Biochemist: The target is small ribosomal subunit protein eS6 from Thermococcus kodakarensis, and the site spans several strands and their neighboring loops. The target sequence is: MATFKLVISNPKNGVAKQVEISGPEADKLIGRRIGEEIPASELGLNLSEIFGEEIPADAKLKITGGTDKDGFPMRPDVHGPRRVKILLSRGPGFRPRERGERRKKTVHGNTISPNIVQVNMKIVF

The starting minibinder, 67 residues long, is: MKERIKELKERLEYFQNRYNQLMVKLDEKWAGDYDTEKSIKEIDTLEYYHDIYFKKIKELERELEEL

Predicted complex (target, then binder):
Amino acid sequence: MATFKLVISNPKNGVAKQVEISGPEADKLIGRRIGEEIPASELGLNLSEIFGEEIPADAKLKITGGTDKDGFPMRPDVHGPRRVKILLSRGPGFRPRERGERRKKTVHGNTISPNIVQVNMKIVF
Amino acid sequence: MKERIKELKERLEYFQNRYNQLMVKLDEKWAGDYDTEKSIKEIDTLEYYHDIYFKKIKELERELEEL
Repeated sequence: MATFKLVISNPKNGVAKQVEISGPEADKLIGRRIGEEIPASELGLNLSEIFGEEIPADAKLKITGGTDKDGFPMRPDVHGPRRVKILLSRGPGFRPRERGERRKKTVHGNTISPNIVQVNMKIVF
Repeated sequence: MKERIKELKERLEYFQNRYNQLMVKLDEKWAGDYDTEKSIKEIDTLEYYHDIYFKKIKELERELEEL
């Protein structure tokens, strides 16, 4: 059974709320990717109660990111539910400054796994 | 409950709120994903503070769990 700390932001006013879910509702997030939308009701969440304001009952939550148990952030451009060590090129204008160097980074892929401890989401109206 | 528990919970809340605000910005930068020198530097800064805040949060959670 997974347990996640959900950080849900309301883009209309910039307010973010934190709620913890576990058990069958949390298991529904396993395998979802950054960019996917899921109805708040499938996670057992009442957004109006959480935010203390009127939010449509059919509002969805879009997965925007997350962090695993060892502090590695999820990257939308890295596929899979696992940590990977990647060589990062920083795009146009980024020059290697060391012998054959790119920056090596451990990140978590874009797919939620049981190793994730925090899932960041935003409300989609 | 004891004063130490209250102090740890207040510190945890402070750092957790800071971390959550930082993560909103980081997620937005990844989603918008402009490959400019400015955006790269902003992401590097956010990732640096992400590591600091995450470690602090884990330390506080561990201290609370031990009580």

How do they meet?

Structural biologist: Through two binder helices. The first lies against target strand residues, including Thr64, Thr67, Gln118 and Asn120, while the second reaches loops around Gly71 and Arg90. Every structure and outcome here is computed, and none is measured.

Biochemist: Round one makes Val24Leu and Trp30Phe in the first helix. Val24 grazes target Ser9, and Trp30 rests on target Arg75 and Pro76. What happens?

Structural biologist: Predicted affinity increases, and this becomes the parent sequence. Leu24 sits more snugly against Ser9, and Phe30 keeps both partners. The longer aliphatic chain may help, but neither change is tested alone.

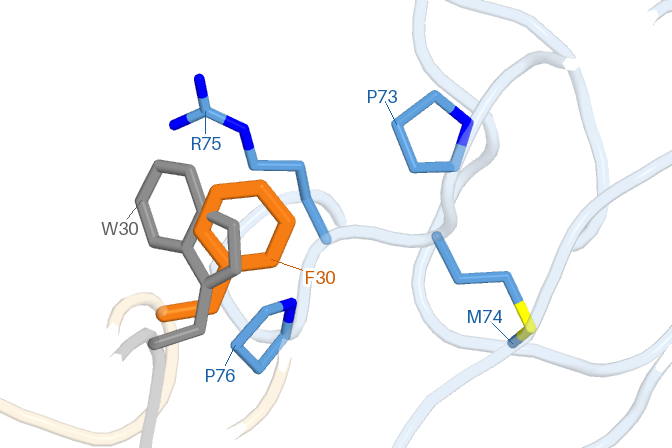
Trp30Phe is shown near target Pro73, Met74, Arg75 and Pro76, with the old side chain gray, the new one orange and target residues blue. The close-ups each come from a single predicted structure, whose polar contacts are dashed; a bond that most other predictions lack is treated as absent in the text.

Biochemist: Round two pairs Met23His with His50Phe, one in each helix. Met23 brushes the target around Gly66, Thr67 and Asn120, and His50 hydrogen-bonds to the backbone of target Gly71.

Structural biologist: The calculation finds little difference, so the parent sequence stays. His23 hydrogen-bonds to target Thr67, Asn120 and the Gly66 backbone, while Phe50 lies against target Thr67 and Pro73. Binder Asp27 loses its bond to target Thr64, so gains and losses may cancel.

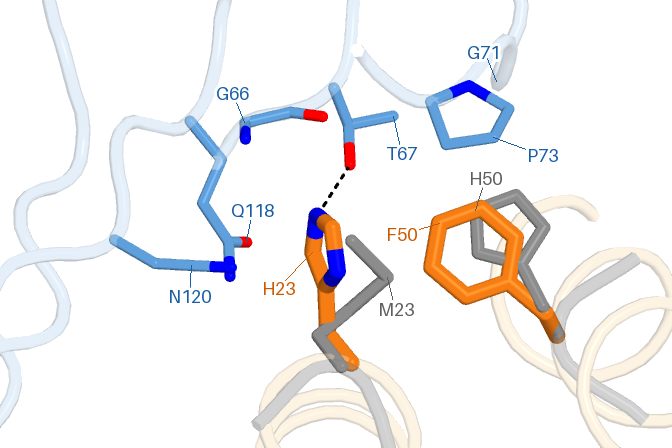
Met23His and His50Phe appear with target Gly66, Thr67, Gly71, Pro73 and Asn120.

Biochemist: What about Lys41Arg in round three? That second-helix lysine has no lasting target contact.

Structural biologist: Predicted affinity is about the same, and the change is dropped. Arg41 comes near target Arg90, a like charge that presumably offers no attraction.

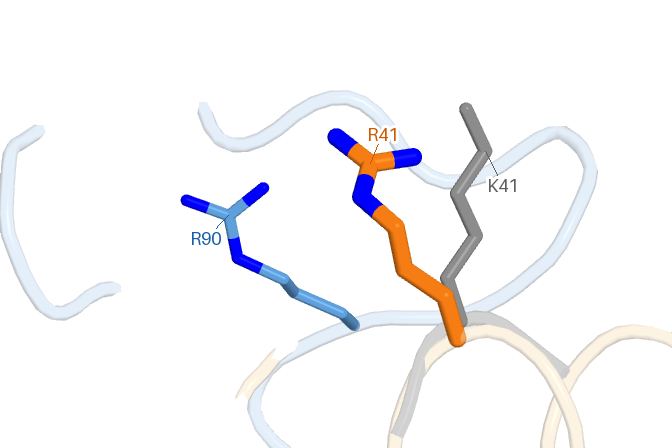
Lys41Arg is shown beside target Arg90.

Biochemist: Round four is Glu47Leu, in the second helix. The glutamate forms salt bridges with target Arg75 and Lys105.

Structural biologist: It slightly outperforms the parent sequence in silico and is kept. Leu47 only skims target Pro73, but binder Asp51 now pairs with Lys105, which may compensate for the lost bridges.

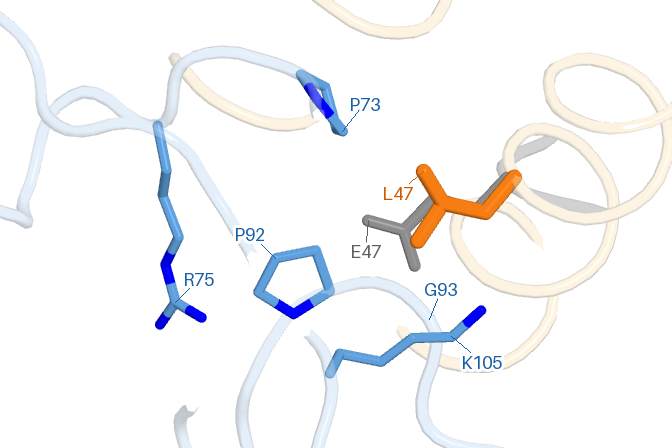
Glu47Leu appears among target Pro73, Arg75, Pro92 and Lys105.

Biochemist: Round five combines Asp27His and Ile43Val. Asp27, in the first helix, hydrogen-bonds to target Thr64 and Asn120. Ile43, in the second, has no consistent partner.

Structural biologist: This design is far less likely to bind, by the model, and is discarded. It cannot be placed reliably on the target. Losing the aspartate's bonds is a plausible cause, though this round cannot separate the changes.

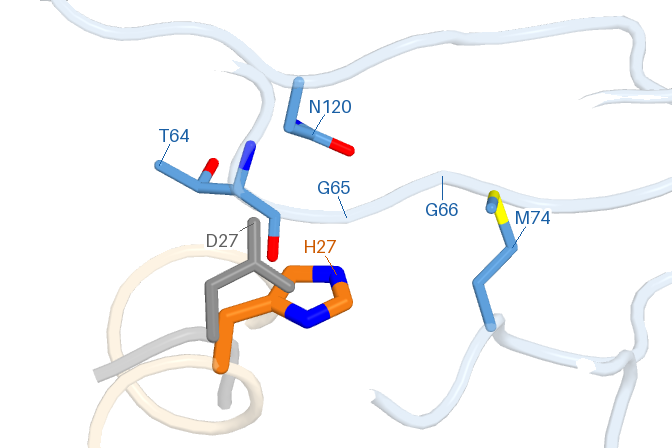
Asp27His is shown with target Thr64, Gly65, Gly66, Met74 and Asn120.

Biochemist: Round six tries Met23His alone, replacing the methionine that sits loosely by target Gly66, Thr67, Gln118 and Asn120.

Structural biologist: The calculation favors it, and His23 joins the parent sequence. It again bonds to Thr67, Asn120 and the Gly66 backbone, and binder His50 now also bonds to Thr67. A ring that donates and accepts hydrogen bonds probably suits this polar patch. Phe50 could not make that extra bond, which may explain the tie in round two.

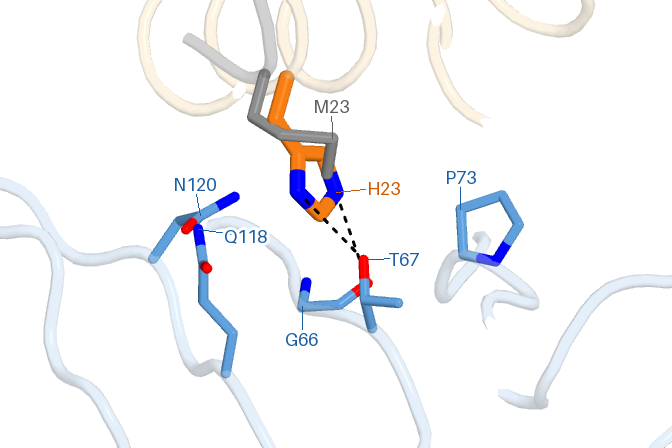
Met23His appears with target Gly66, Thr67, Pro73, Gln118 and Asn120.

Biochemist: Round seven brings Gln16Tyr. This first-helix glutamine hydrogen-bonds to target Lys5 and Gln118 and leans on target Gln18.

Structural biologist: Predicted affinity decreases, so Gln16 stays. Tyrosine rests against Lys5 without either hydrogen bond, and binder Glu61 loses its salt bridge to that lysine. The slimmer amide seems better shaped to link these polar groups.

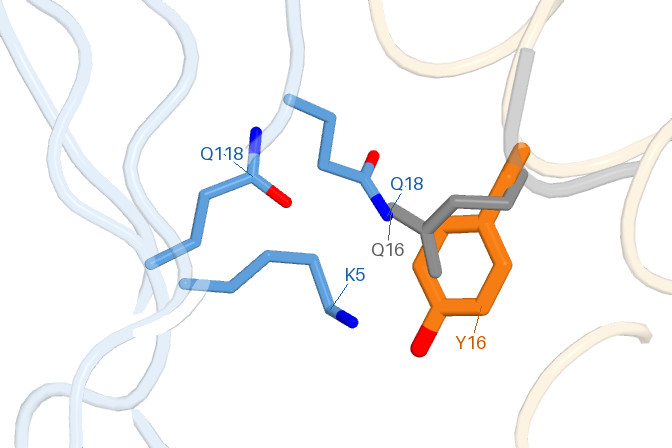
Gln16Tyr is shown near target Lys5, Gln18 and Gln118.

Biochemist: Round eight makes His23Gln and Leu24Ile. His23 has its bonds to target Gly66, Thr67 and Asn120, and Leu24 now contacts target Val7 and Asn120.

Structural biologist: The pair underperforms in silico and is set aside. Gln23 keeps only the Thr67 hydrogen bond, and Ile24 makes glancing contacts. I suspect the thinner bonding network, although the isoleucine could contribute.

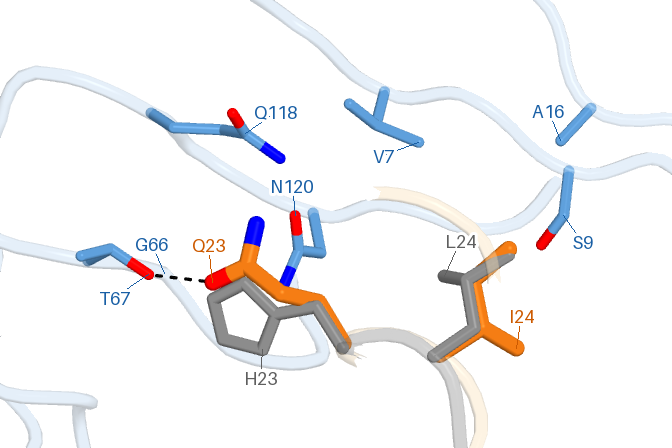
His23Gln and Leu24Ile appear with target Val7, Ser9, Gly66, Thr67 and Asn120.

Biochemist: In round nine, Tyr19Phe replaces a first-helix tyrosine that hydrogen-bonds to target Thr67. How does it fare?

Structural biologist: By the model, it is more likely to bind, and it carries forward. Phe19 nestles against target Thr67 and Gln118. With binder His23 and His50 already bonding to Thr67, the hydroxyl may be worth less than close ring packing.

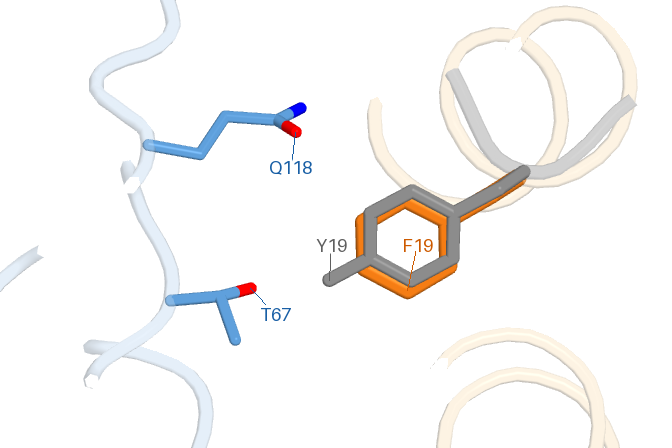
Tyr19Phe is shown beside target Thr67 and Gln118.

Biochemist: Round ten is Phe54Glu. That second-helix ring lies across target Thr67, Lys69, Asp70 and Gly71.

Structural biologist: The change is disfavored by the calculation, and Phe54 remains. Glutamate retains only the Gly71 contact. It probably covers the loop less well, and its charge may be unwelcome near Asp70.

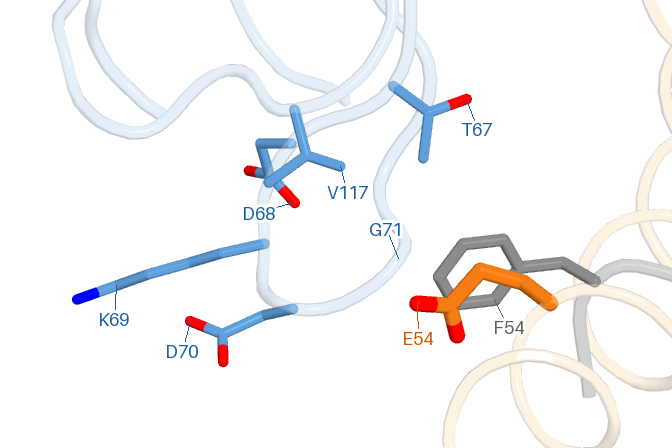
Phe54Glu appears with target Thr67, Asp68, Lys69, Asp70 and Gly71.

Biochemist: Round eleven joins Ile40Gln and His50Phe in the second helix. Ile40 just reaches target Ser89, while His50 bonds to target Thr67 and touches target Pro73.

Structural biologist: It is roughly a tie in silico, so neither is adopted. Gln40 hydrogen-bonds to the target backbone at Leu88 and Ser89, and Phe50 preserves the histidine's packing. Binder Asp27 loses contact with target Thr64, perhaps offsetting the new bonds.

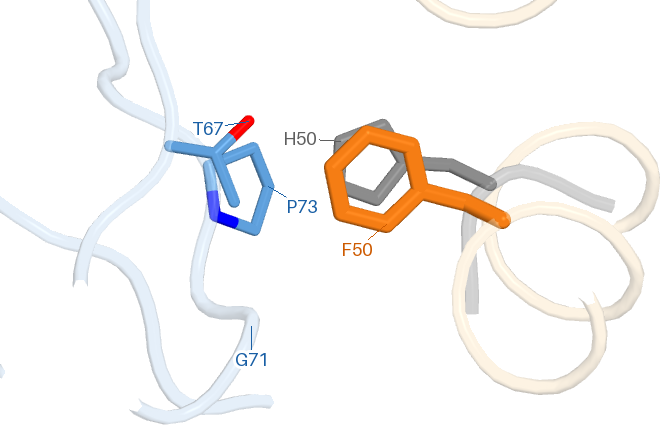
His50Phe is shown with target Thr67, Gly71 and Pro73.

Biochemist: Round twelve makes Leu24Ile and Asp35Phe. Leu24 now only brushes target Val7, Ser9, Ala16 and Asn120. Asp35, in the binder's loop, has no stable contact.

Structural biologist: Predicted affinity increases slightly, and both enter the parent sequence. Ile24 grazes target Ser9 and Ala16, and Phe35 skims target Arg75, Arg90 and Gly91. Such faint contacts do not explain the gain or show which change supplies it.

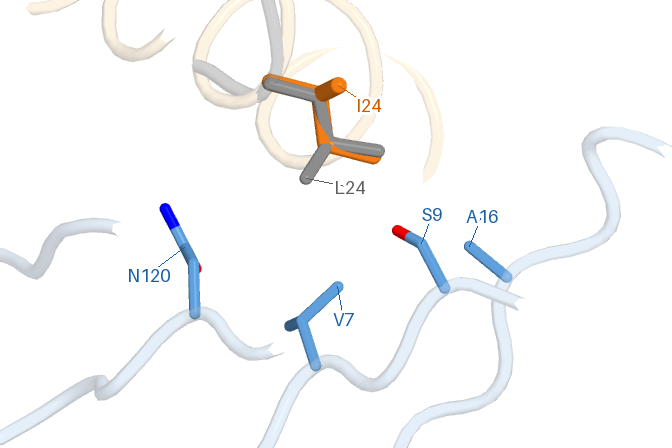
Leu24Ile appears near target Val7, Ser9, Ala16 and Asn120.

Biochemist: Round thirteen is Asp27Lys. The aspartate currently rests on target Thr64 and hydrogen-bonds to target Asn120.

Structural biologist: The calculation strongly disfavors it, so Asp27 stays. No dependable bound arrangement emerges. Together with round five, this suggests that the spot needs a short hydrogen-bond acceptor and tolerates larger replacements poorly.

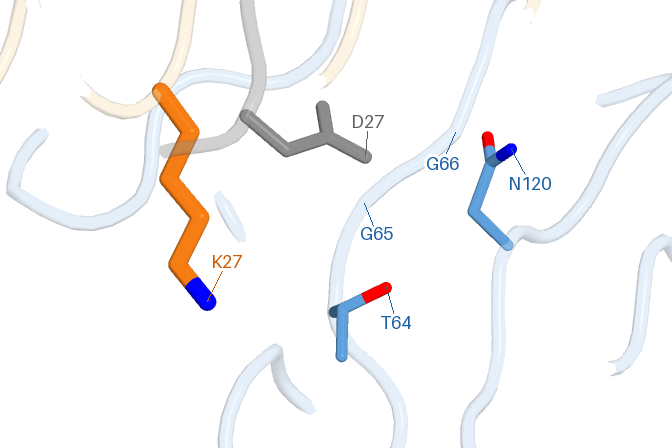
Asp27Lys is shown with target Thr64, Gly65, Gly66 and Asn120.

Biochemist: Round fourteen tries His50Phe by itself. His50 still bonds to target Thr67 and lies against it and target Pro73.

Structural biologist: Predicted affinity is essentially unchanged, and the parent sequence stands. Phe50 contacts both residues without the hydrogen bond, so in this background a packed ring appears sufficient.

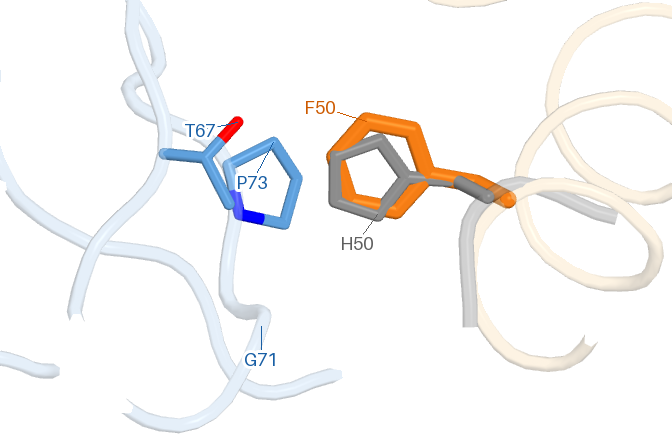
His50Phe appears beside target Thr67, Gly71 and Pro73.

Biochemist: Which design comes out best overall?

Structural biologist: The one from round twelve, carrying Tyr19Phe, Met23His, Val24Ile, Trp30Phe, Asp35Phe and Glu47Leu relative to the start. It far outperforms the starting design in silico, though confidence in its predicted interface is moderate. Its sequence is: MKERIKELKERLEYFQNRFNQLHIKLDEKFAGDYFTEKSIKEIDTLLYYHDIYFKKIKELERELEEL

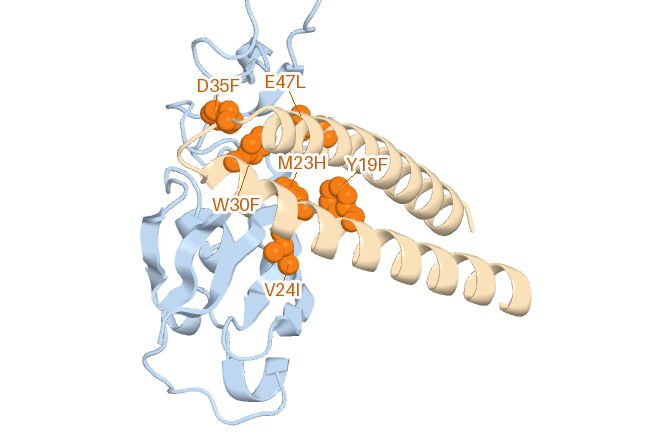
The whole final complex shows the target in pale blue and the binder in pale orange, with side chains that differ from the start as orange spheres.

Biochemist: So what does this target want from a binder?

Structural biologist: The predictions favor a first helix that hydrogen-bonds to the target's strands. That means binder amides at 16 and 20 for target Lys5, Gln18 and Gln118, histidine at 23 for target Gly66, Thr67 and Asn120, and aspartate at 27 beside target Thr64 and Asn120. Asn20 is never varied, so its role rests on contacts alone.

Around that polar center, they favor nonpolar packing: binder Phe19 on target Thr67 and Gln118, Phe30 on target Pro73, Arg75 and Pro76, Phe54 across the target's Lys69 to Gly71 loop and, more modestly, Leu47 by target Lys105. Binder position 50 accepts histidine or phenylalanine in the best design, while binder Asp44 and Glu61 form salt bridges with target Arg102 and Lys5, respectively.

The calculations argue most strongly against a larger or positive residue at binder position 27, and also against tyrosine at 16 and glutamate at 54. Extra contacts near target Leu88 to Arg90 bring no clear predicted benefit.